# Mutating a minibinder against a bacterial Rieske domain-containing protein

Our target was a bacterial Rieske domain-containing protein: MSRHVVCSADELPPGARRTAFVDGREIALFNVGGQLHALLNRCPHGGARICNGVITGIATSSGPGDYRLERDGEFLRCPWHGWEFELATGQSWCDPRTTRLRNYEVRRESGGNLVKGPYVAERFPVVVENDYIIVEL

We started from this minibinder: MKEKVEDLKKLKSSGKPLVVKVGGELQEVPPESSSYKTAYEFVLMIAKGYKSFEEFKKEVERLAEFFNSVGLPIDAEVAKAILKELSQ

In silico complex, binder last:
Amino acid sequence: MSRHVVCSADELPPGARRTAFVDGREIALFNVGGQLHALLNRCPHGGARICNGVITGIATSSGPGDYRLERDGEFLRCPWHGWEFELATGQSWCDPRTTRLRNYEVRRESGGNLVKGPYVAERFPVVVENDYIIVEL
Amino acid sequence: MKEKVEDLKKLKSSGKPLVVKVGGELQEVPPESSSYKTAYEFVLMIAKGYKSFEEFKKEVERLAEFFNSVGLPIDAEVAKAILKELSQ
């Protein structure tokens, strides 16, 4: 792996995103509440630019009229088809309801039965050193 | 509403993507996508919970507003597209 200085830390504050070319690859960088993520800037499903995705969570409900967002900030939704990728792993997640129905009562014992989807967003190590953002390829 | 619940199940089982407009562009949203699955399951839940189509429609519209408010515009448009399919 090689280490690449991308920008100063001040250029990627919490809540910010940017792109950078690193060793011939376009990388999407996100700072989510102080947590840094670096992803290849191409959705593996349809090629959309990942930097245009929405960072959000999982919508849940216990019944009509009762809608909540859980795990906000942990997922990126592809801007074209809404594929959901976990930022920490790059793994897409599908609702397992293609094999059984999701439980609409959002209790710890009955919620969150997601299964791995067929797509994985490519991730790269990213750290802050001496006030600079470093991406490793 | 029992008929509409059956129509929903037929729509899902058809395997056909829904065409929606997001940011001024038409997009096909396939049934396996997170947005489709989420919107479908919430709309199905609502359809099972209401007696009249008018109450169902109003709640799906509220659901779409929720999706937009939490940064899920594709989910919102899919929910509205499902409602349109049932409004024949």

Every structure and every effect on binding that follows was computed with a model, and none was measured.

## S35D/E41D/F42K

Mutant S35D/E41D/F42K showed a loss in predicted affinity, so the starting design remained our baseline, the best design so far. On binder helix 2, Ser35 had hydrogen-bonded to the target's Arg77, Glu41 had rested against its Arg97, and Phe42 had covered its Ala59, Thr60, Ser61 and Tyr67. The mutant could not be placed reliably. Putting lysine's charge on that uncharged patch was one plausible cause.

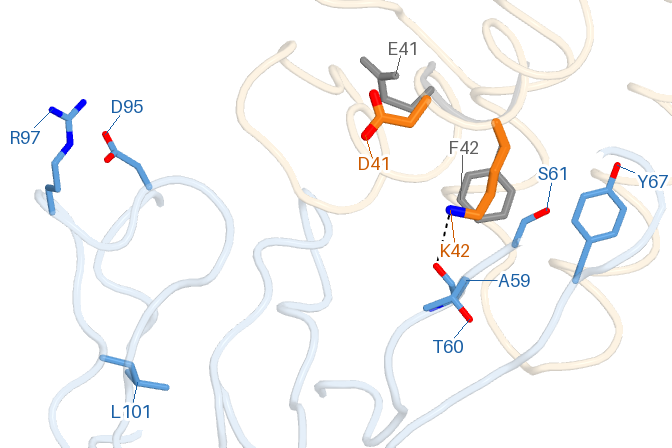
F42K and E41D near target Ala59, Tyr67 and Arg97, with old side chains in gray, new ones in orange and target residues in blue. Each close-up shows one of several predicted models, with close polar atoms joined by dashes; the text follows the consensus of the predictions, so the two can differ.

## E41D/F42D/I74L

With E41D/F42D/I74L, the binder was predicted to rank far below the baseline, and no trustworthy complex emerged. Again a charge replaced the ring at binder position 42, and again Glu41 was shortened. Ile74, on helix 4, had leaned on target Pro79 and His81. We might suspect the lost ring, but both mutants also shared E41D.

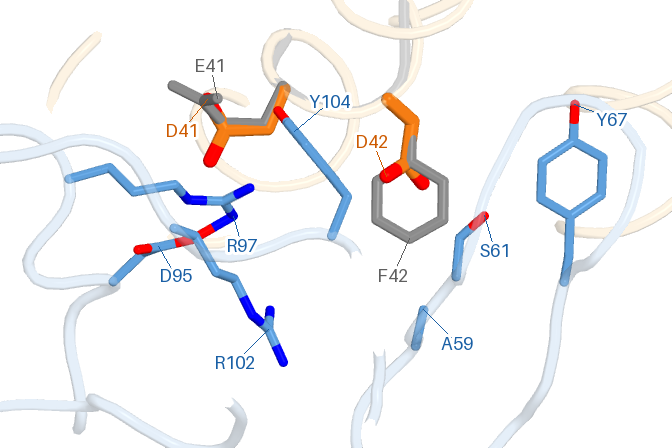
F42D and E41D laid onto the baseline pose, near target Ala59, Tyr67 and Arg97.

## Q27H/S35A/E41R

Predicted binding after Q27H/S35A/E41R improved, and this mutant became the baseline. On binder strand 2, His27 kept glutamine's contact with target Trp80 and added a hydrogen bond to its backbone. Ala35 exchanged serine's bond to target Arg77 for a backbone-to-backbone bond with target Gly82. Arg41 left target Arg97 and bonded to the backbone of target Ala59. All three now engaged the target's main chain, which may explain their joint gain.

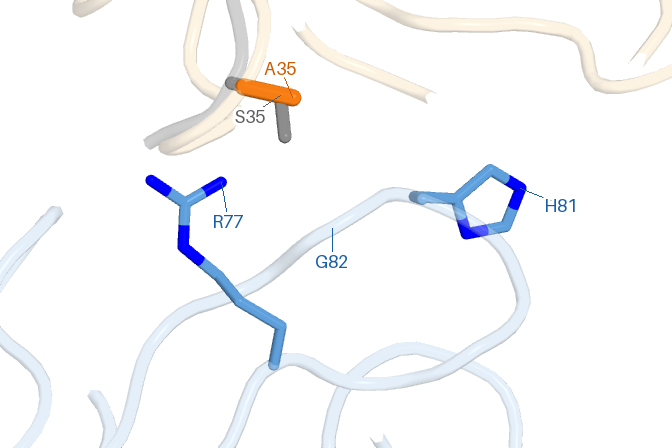
S35A beside target Arg77, His81 and Gly82.

## E28N/L63Q/F66M

Mutant E28N/L63Q/F66M brought a large loss in predicted affinity, and its position on the target was uncertain. The backbone of binder Glu28 had bonded to target His81. On helix 3, Leu63 and Phe66 had both pressed against target Tyr67, with Phe66 also reaching target Arg68. A polar glutamine and a flexible methionine may have made a poorer seat for that tyrosine.

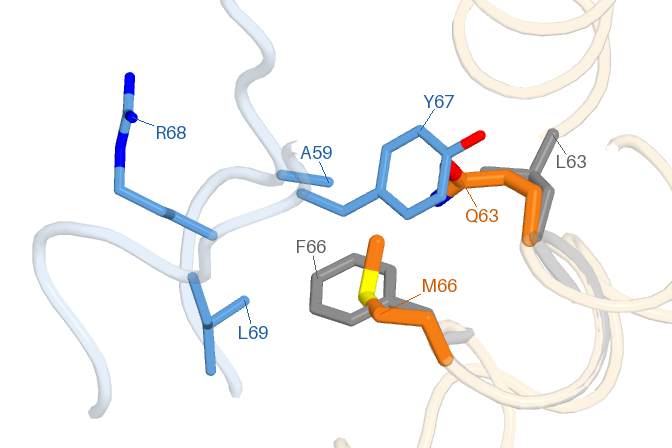
F66M and L63Q laid onto the baseline pose, near target Tyr67 and Arg68.

## K12Y/L26V/K37Q

With K12Y/L26V/K37Q, the binder ranked above the baseline in predicted affinity, and all three mutations were carried forward. On helix 1, Lys12 had made no lasting contact, whereas Tyr12 hydrogen-bonded to target Asp95 and lay against target Thr98. Binder Lys37 had bonded to the backbone of target Cys94. Gln37 nestled against the target's Cys94 and Asp95, bonding to the Asp95 backbone and to Thr98.

Hydroxyls and amides can both donate and accept hydrogen bonds, which probably suited this polar loop. Binder position 26 stayed out of contact. Elsewhere, binder Thr38 gained a bond to target Arg77, and His27 lost its bond to target Trp80.

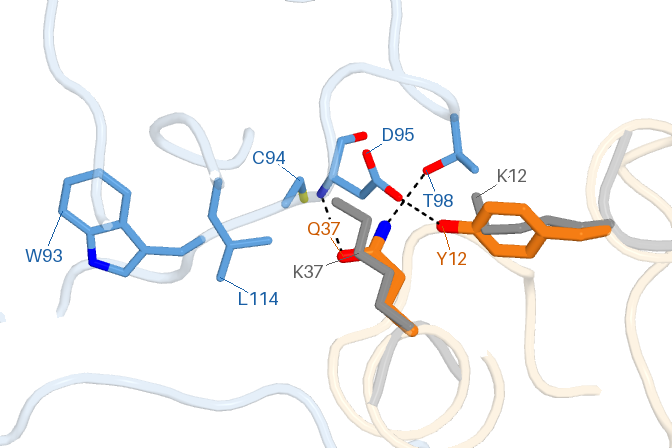
K37Q and K12Y near target Cys94, Asp95 and Thr98, with the old binder laid onto the new pose.

## K10R/S13A/Q88N

Predicted binding after K10R/S13A/Q88N remained comparable, and the baseline stood. Binder positions 10 and 13 sat on helix 1 and position 88 at the chain's end. None engaged the target consistently before or after, so these mild substitutions presumably had little to alter.

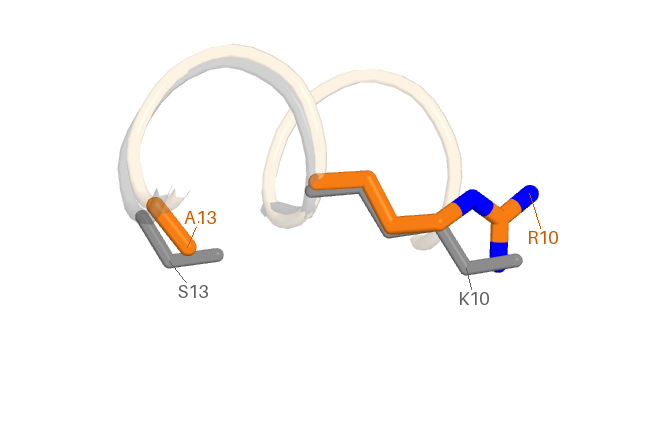
S13A and K10R, with no target residue near enough to draw.

## E25W/V29Q/F66I/V70L

Mutant E25W/V29Q/F66I/V70L lost predicted affinity. On binder strand 2, Trp25 only grazed target Trp80, as glutamate had. Gln29 bonded to the Trp80 backbone and met target His81 more fully than valine did. But Ile66 held only target Tyr67, letting go of Arg68, and Leu70 reached that arginine while losing the backbone bond to target Thr56. Binder residues 32 to 34 also traded contacts with target Trp83 and Glu84 for others with His81 and Gly82. The new contacts apparently did not repay the old.

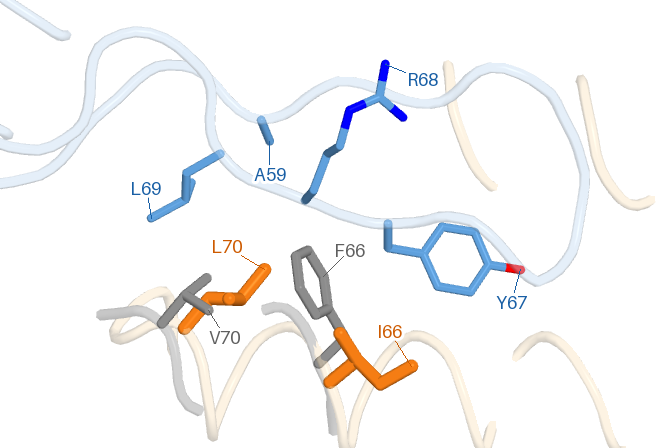
V70L and F66I beside target Tyr67, Arg68 and Leu69.

## V29I/P31A/F42H/K57E

With V29I/P31A/F42H/K57E, the binder was predicted to outrank the baseline, and it took over that role. The larger Ile29 settled against target His81, which valine had only brushed. His42 kept target Ala59 and Tyr67 but released Thr60 and Ser61, suggesting that a smaller, largely neutral ring was enough there. Ala31, like proline, skimmed target Thr98, and binder position 57 stayed clear.

Elsewhere, binder Pro30 and Ser33 gained contacts with target His81, and binder Phe67 met target Ala59. A closer fit around His81 may have helped, though no mutation was tested alone.

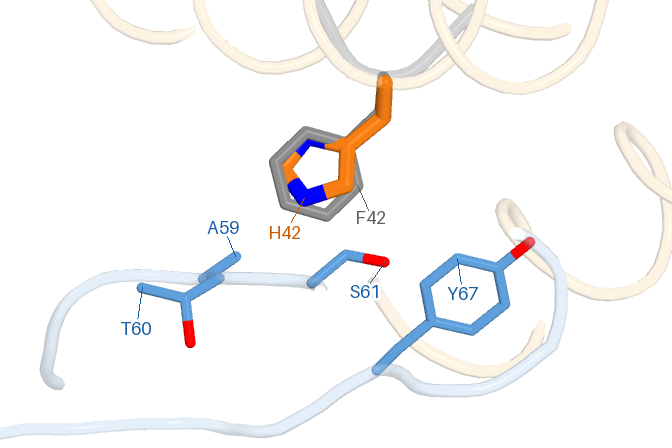
F42H beside target Ala59, Thr60, Ser61 and Tyr67.

## E55D/P73A/E85K

Mutant E55D/P73A/E85K came out about even in predicted affinity and was not kept. These positions on binder helices 3 and 4 had no stable target contact in either form. Hydrogen bonds from binder Tyr12 to target Asp95 and from binder Ser33 to target His81 disappeared, so neither seemed indispensable.

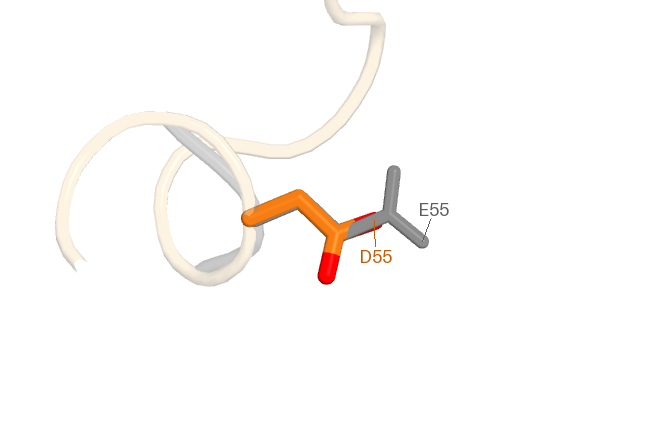
E55D, with no target residue within drawing range.

## E32R/S33E/I46V/F66K

With E32R/S33E/I46V/F66K, the binder fell far below the baseline in predicted affinity and found no convincing placement. Its loop residues Glu32 and Ser33 had rested on target Trp83, while Ile46 had only skirted target Pro64 and Tyr67. Changing the loop's charges may have disturbed its fit, and replacing Phe66 with lysine would have put a positive charge near target Arg68.

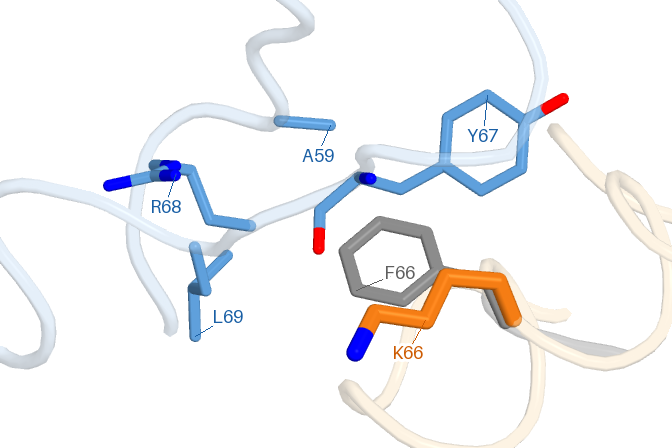
F66K laid onto the baseline pose, near target Tyr67 and Arg68.

## Q37K/H42F/E55D/E59D

Predicted binding after Q37K/H42F/E55D/E59D deteriorated. Returning binder position 37 to lysine removed the hydrogen bonds to target Asp95 and Thr98, leaving only glancing contacts. Phe42 recovered target Thr60 and Ser61, and Asp55 remained disengaged. On helix 3, the shorter Asp59 kept glutamate's bonds to target Gly65 and Tyr67 but no longer reached Pro64. Binder Tyr12, Ile29 and Glu32 lost contacts too. Together, these losses seemed to outweigh phenylalanine's broader footprint.

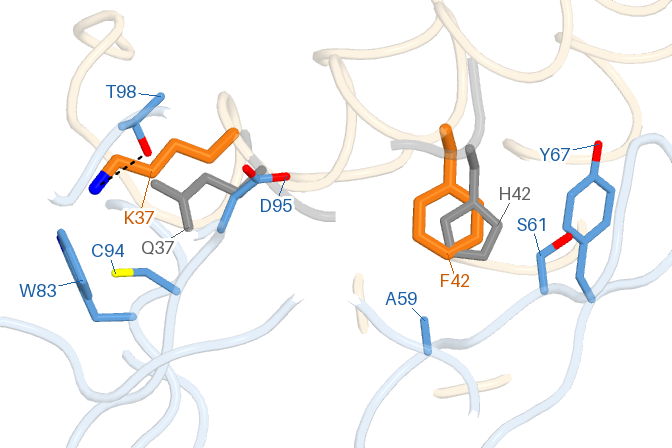
H42F and Q37K near target Ala59, Tyr67, Asp95 and Thr98.

## E32N/L63Y/F66Y

Mutant E32N/L63Y/F66Y suffered a large loss in predicted affinity. Binder Asn32 merely brushed target Trp83, where glutamate had sat firmly. Both new tyrosines kept their predecessors' partners, target Tyr67 and, for position 66, Arg68. Binder Arg41 even gained a salt bridge to target Asp95, but Tyr12 lost its bond there, and Ile29 and Ser33 lost their hold on target His81. Extra bulk on helix 3 may have shifted the fit, although the contacts did not fully explain so large a drop.

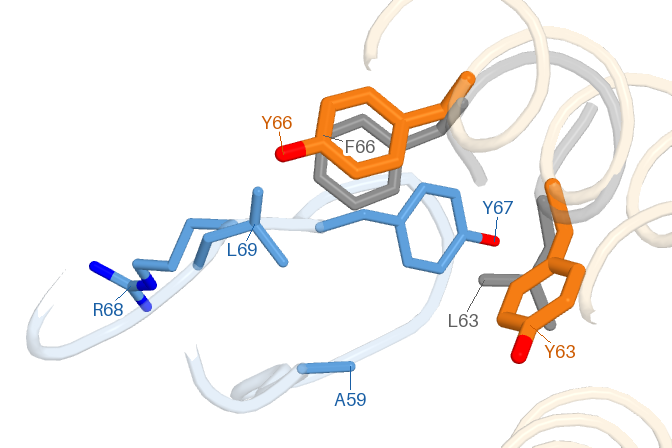
F66Y and L63Y beside target Tyr67, Arg68 and Leu69.

## I29S/R41F/L63V

With I29S/R41F/L63V, the binder was expected to bind far less well than the baseline. Ser29 lost isoleucine's contact with target His81. Binder Arg41 had by now been only lightly engaged, whereas Phe41 lay against target Asp95 and Arg97. Val63 still met target Tyr67. Binder His27 regained its hydrogen bond, while Tyr12, Ser33 and Gln37 lost bonds. Serine was perhaps too small for its site, and phenylalanine may have unsettled the contacts around the target's Asp95 loop.

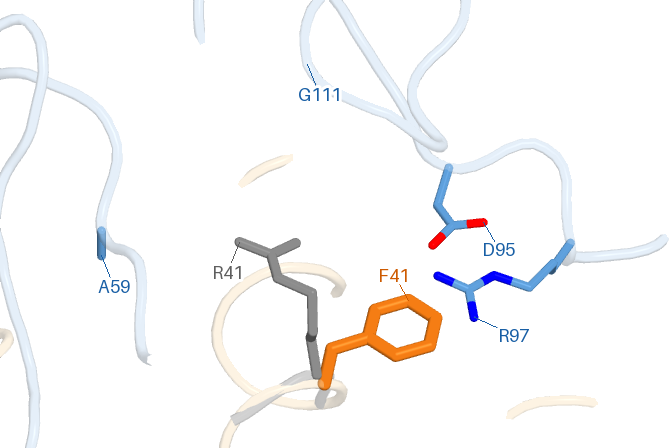
R41F near target Ala59, Asp95 and Arg97.

## E32R/F66Q/L72K

Predicted binding after E32R/F66Q/L72K deteriorated sharply, leaving no dependable structure to inspect. Leu72, in a binder loop, had lain along target Arg77, so lysine there may have been repelled. The mutant also reversed the charge facing target Trp83 and removed the ring beside target Tyr67 and Arg68. Any of these could have contributed.

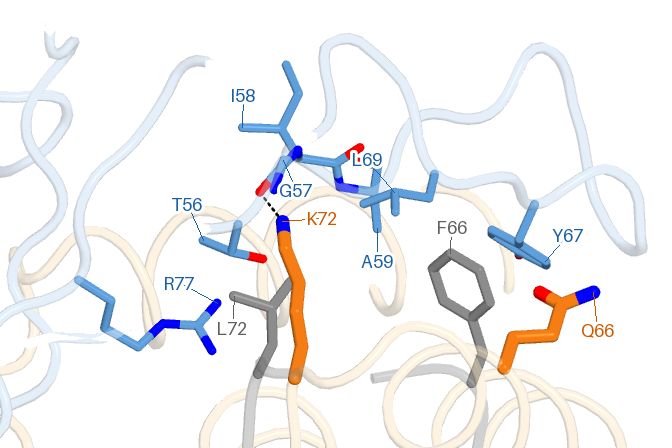
L72K and F66Q near target Thr56, Tyr67 and Arg77.

## E28R/I46A/L63T

Mutant E28R/I46A/L63T gave a loss in predicted affinity. Binder positions 28 and 46 made only marginal contacts before and after. Thr63 stayed against target Tyr67 and added hydrogen bonds to it, and binder Arg62 joined in, but His42 and Glu59 no longer packed against that tyrosine. Extra hydrogen bonds need not mean a better fit, and this ring may have preferred its original surroundings.

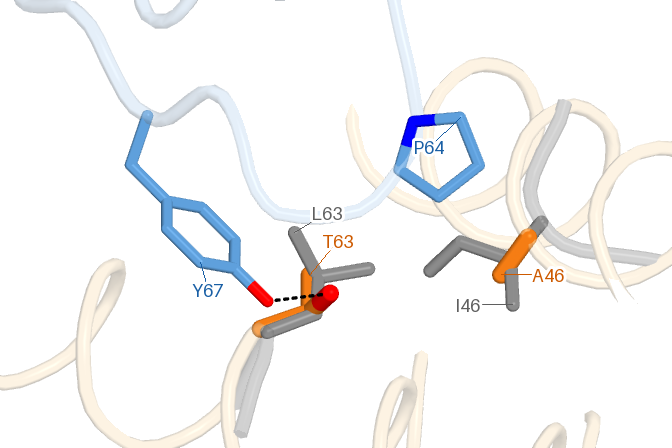
L63T and I46A beside target Pro64 and Tyr67.

## H27E/E59S/F66M

With H27E/E59S/F66M, the binder ranked far below the baseline in computed affinity and could not be positioned with confidence. Binder His27 had rested on target Trp80. Glu59 had contacted target Pro64 and bonded to the target's Gly65 backbone and Tyr67, a reach that serine probably could not match. F66M again removed the ring next to target Tyr67, though again alongside other changes.

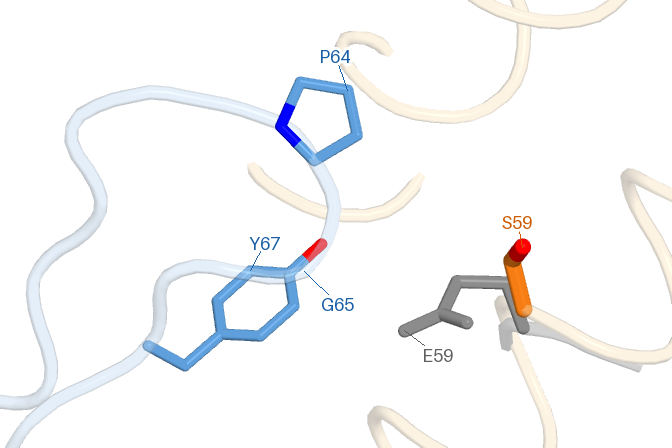
E59S near target Pro64, Gly65 and Tyr67.

## S33M/A35S/L72F

Modelled binding after S33M/A35S/L72F worsened greatly, and the arrangement of the complex was unresolved. Each mutation enlarged a binder side chain already in contact: Ser33 with target His81 and Trp83, Ala35 with target Gly82, and Leu72 with target Arg77. Crowding was a reasonable guess, although the starting design had accommodated Ser35.

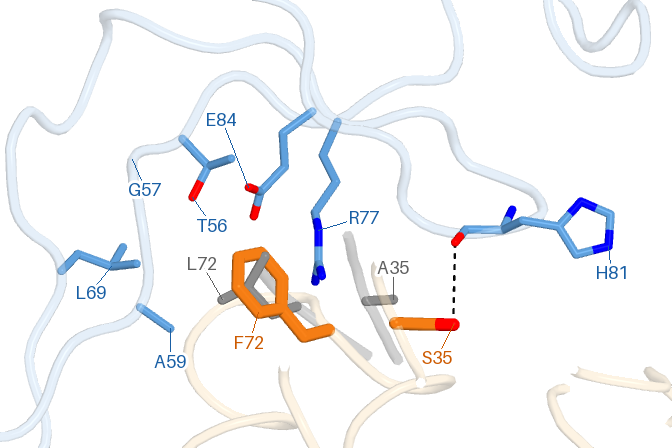
L72F and A35S near target Thr56, Arg77 and His81.

## S13L/I29V/S34N/A35I

Mutant S13L/I29V/S34N/A35I showed a large loss in predicted affinity. Binder Leu13 stayed away from the target, and Val29 lost target His81. Asn34 exchanged serine's bond to the target's Glu84 backbone for bonds to its His81, Gly82 and the Glu84 side chain. The backbone bond from binder position 35 slipped from target Gly82 to His81, and binder Tyr12, His27 and Glu32 lost contacts. The larger side chains at 34 and 35 probably pushed this segment out of register.

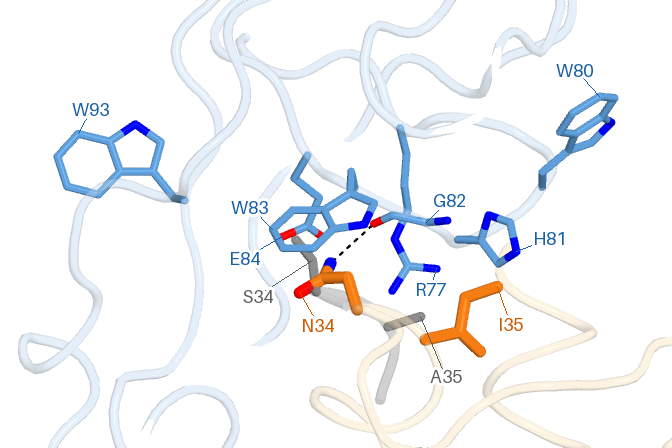
S34N and A35I beside target His81, Gly82, Trp83 and Glu84.

## The resulting design and what the target favored

The best design came from the V29I/P31A/F42H/K57E step and also carried Q27H/S35A/E41R and K12Y/L26V/K37Q. Its predicted binding was far better than that of the start, and its interface was modelled with confidence.

Its sequence was: MKEKVEDLKKLYSSGKPLVVKVGGEVHEIPAESSAYQTAYRHVLMIAKGYKSFEEFEKEVERLAEFFNSVGLPIDAEVAKAILKELSQ

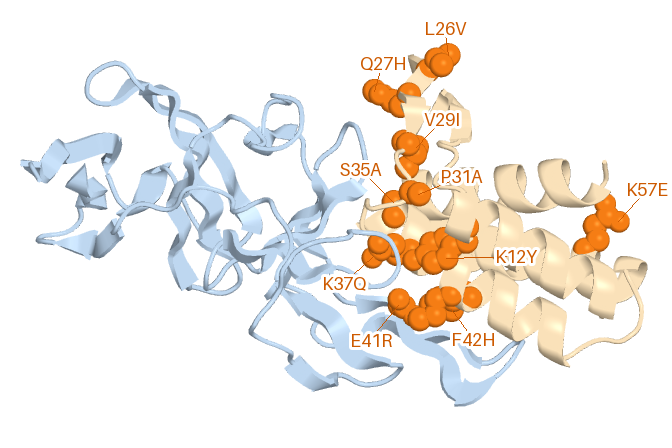
The whole final complex, with the target in pale blue, the binder in pale orange and side chains that differ from the start as orange spheres.

So what did this target want? Because mutations always came in groups, our answers are inferences. Along the target's Trp80 to Glu84 stretch, the predictions favored a close fit: histidine at binder position 27, hydrophobic isoleucine at 29, glutamate at 32, and small residues at 33 to 35 that let the binder approach the target's backbone. At the target's Asp95 and Thr98, they favored neutral hydrogen-bonding side chains, the binder's Tyr12 and Gln37.

Around target Tyr67, they favored a ring at binder position 42, with histidine in the best design, the reach of glutamate at 59, and nonpolar Leu63 and Phe66. Every mutant that replaced either of those last two was predicted to bind worse. Nearby, binder Val70 met target Thr56 and Leu69, while target Arg77 was held by the binder's aliphatic Leu72 and a salt bridge from Asp75.

The predictions argued against lysine or aspartate at binder position 42, positive charge at 32, 66 or 72, bulk at 33 to 35, and new hydrogen bonds that came at the cost of established packing.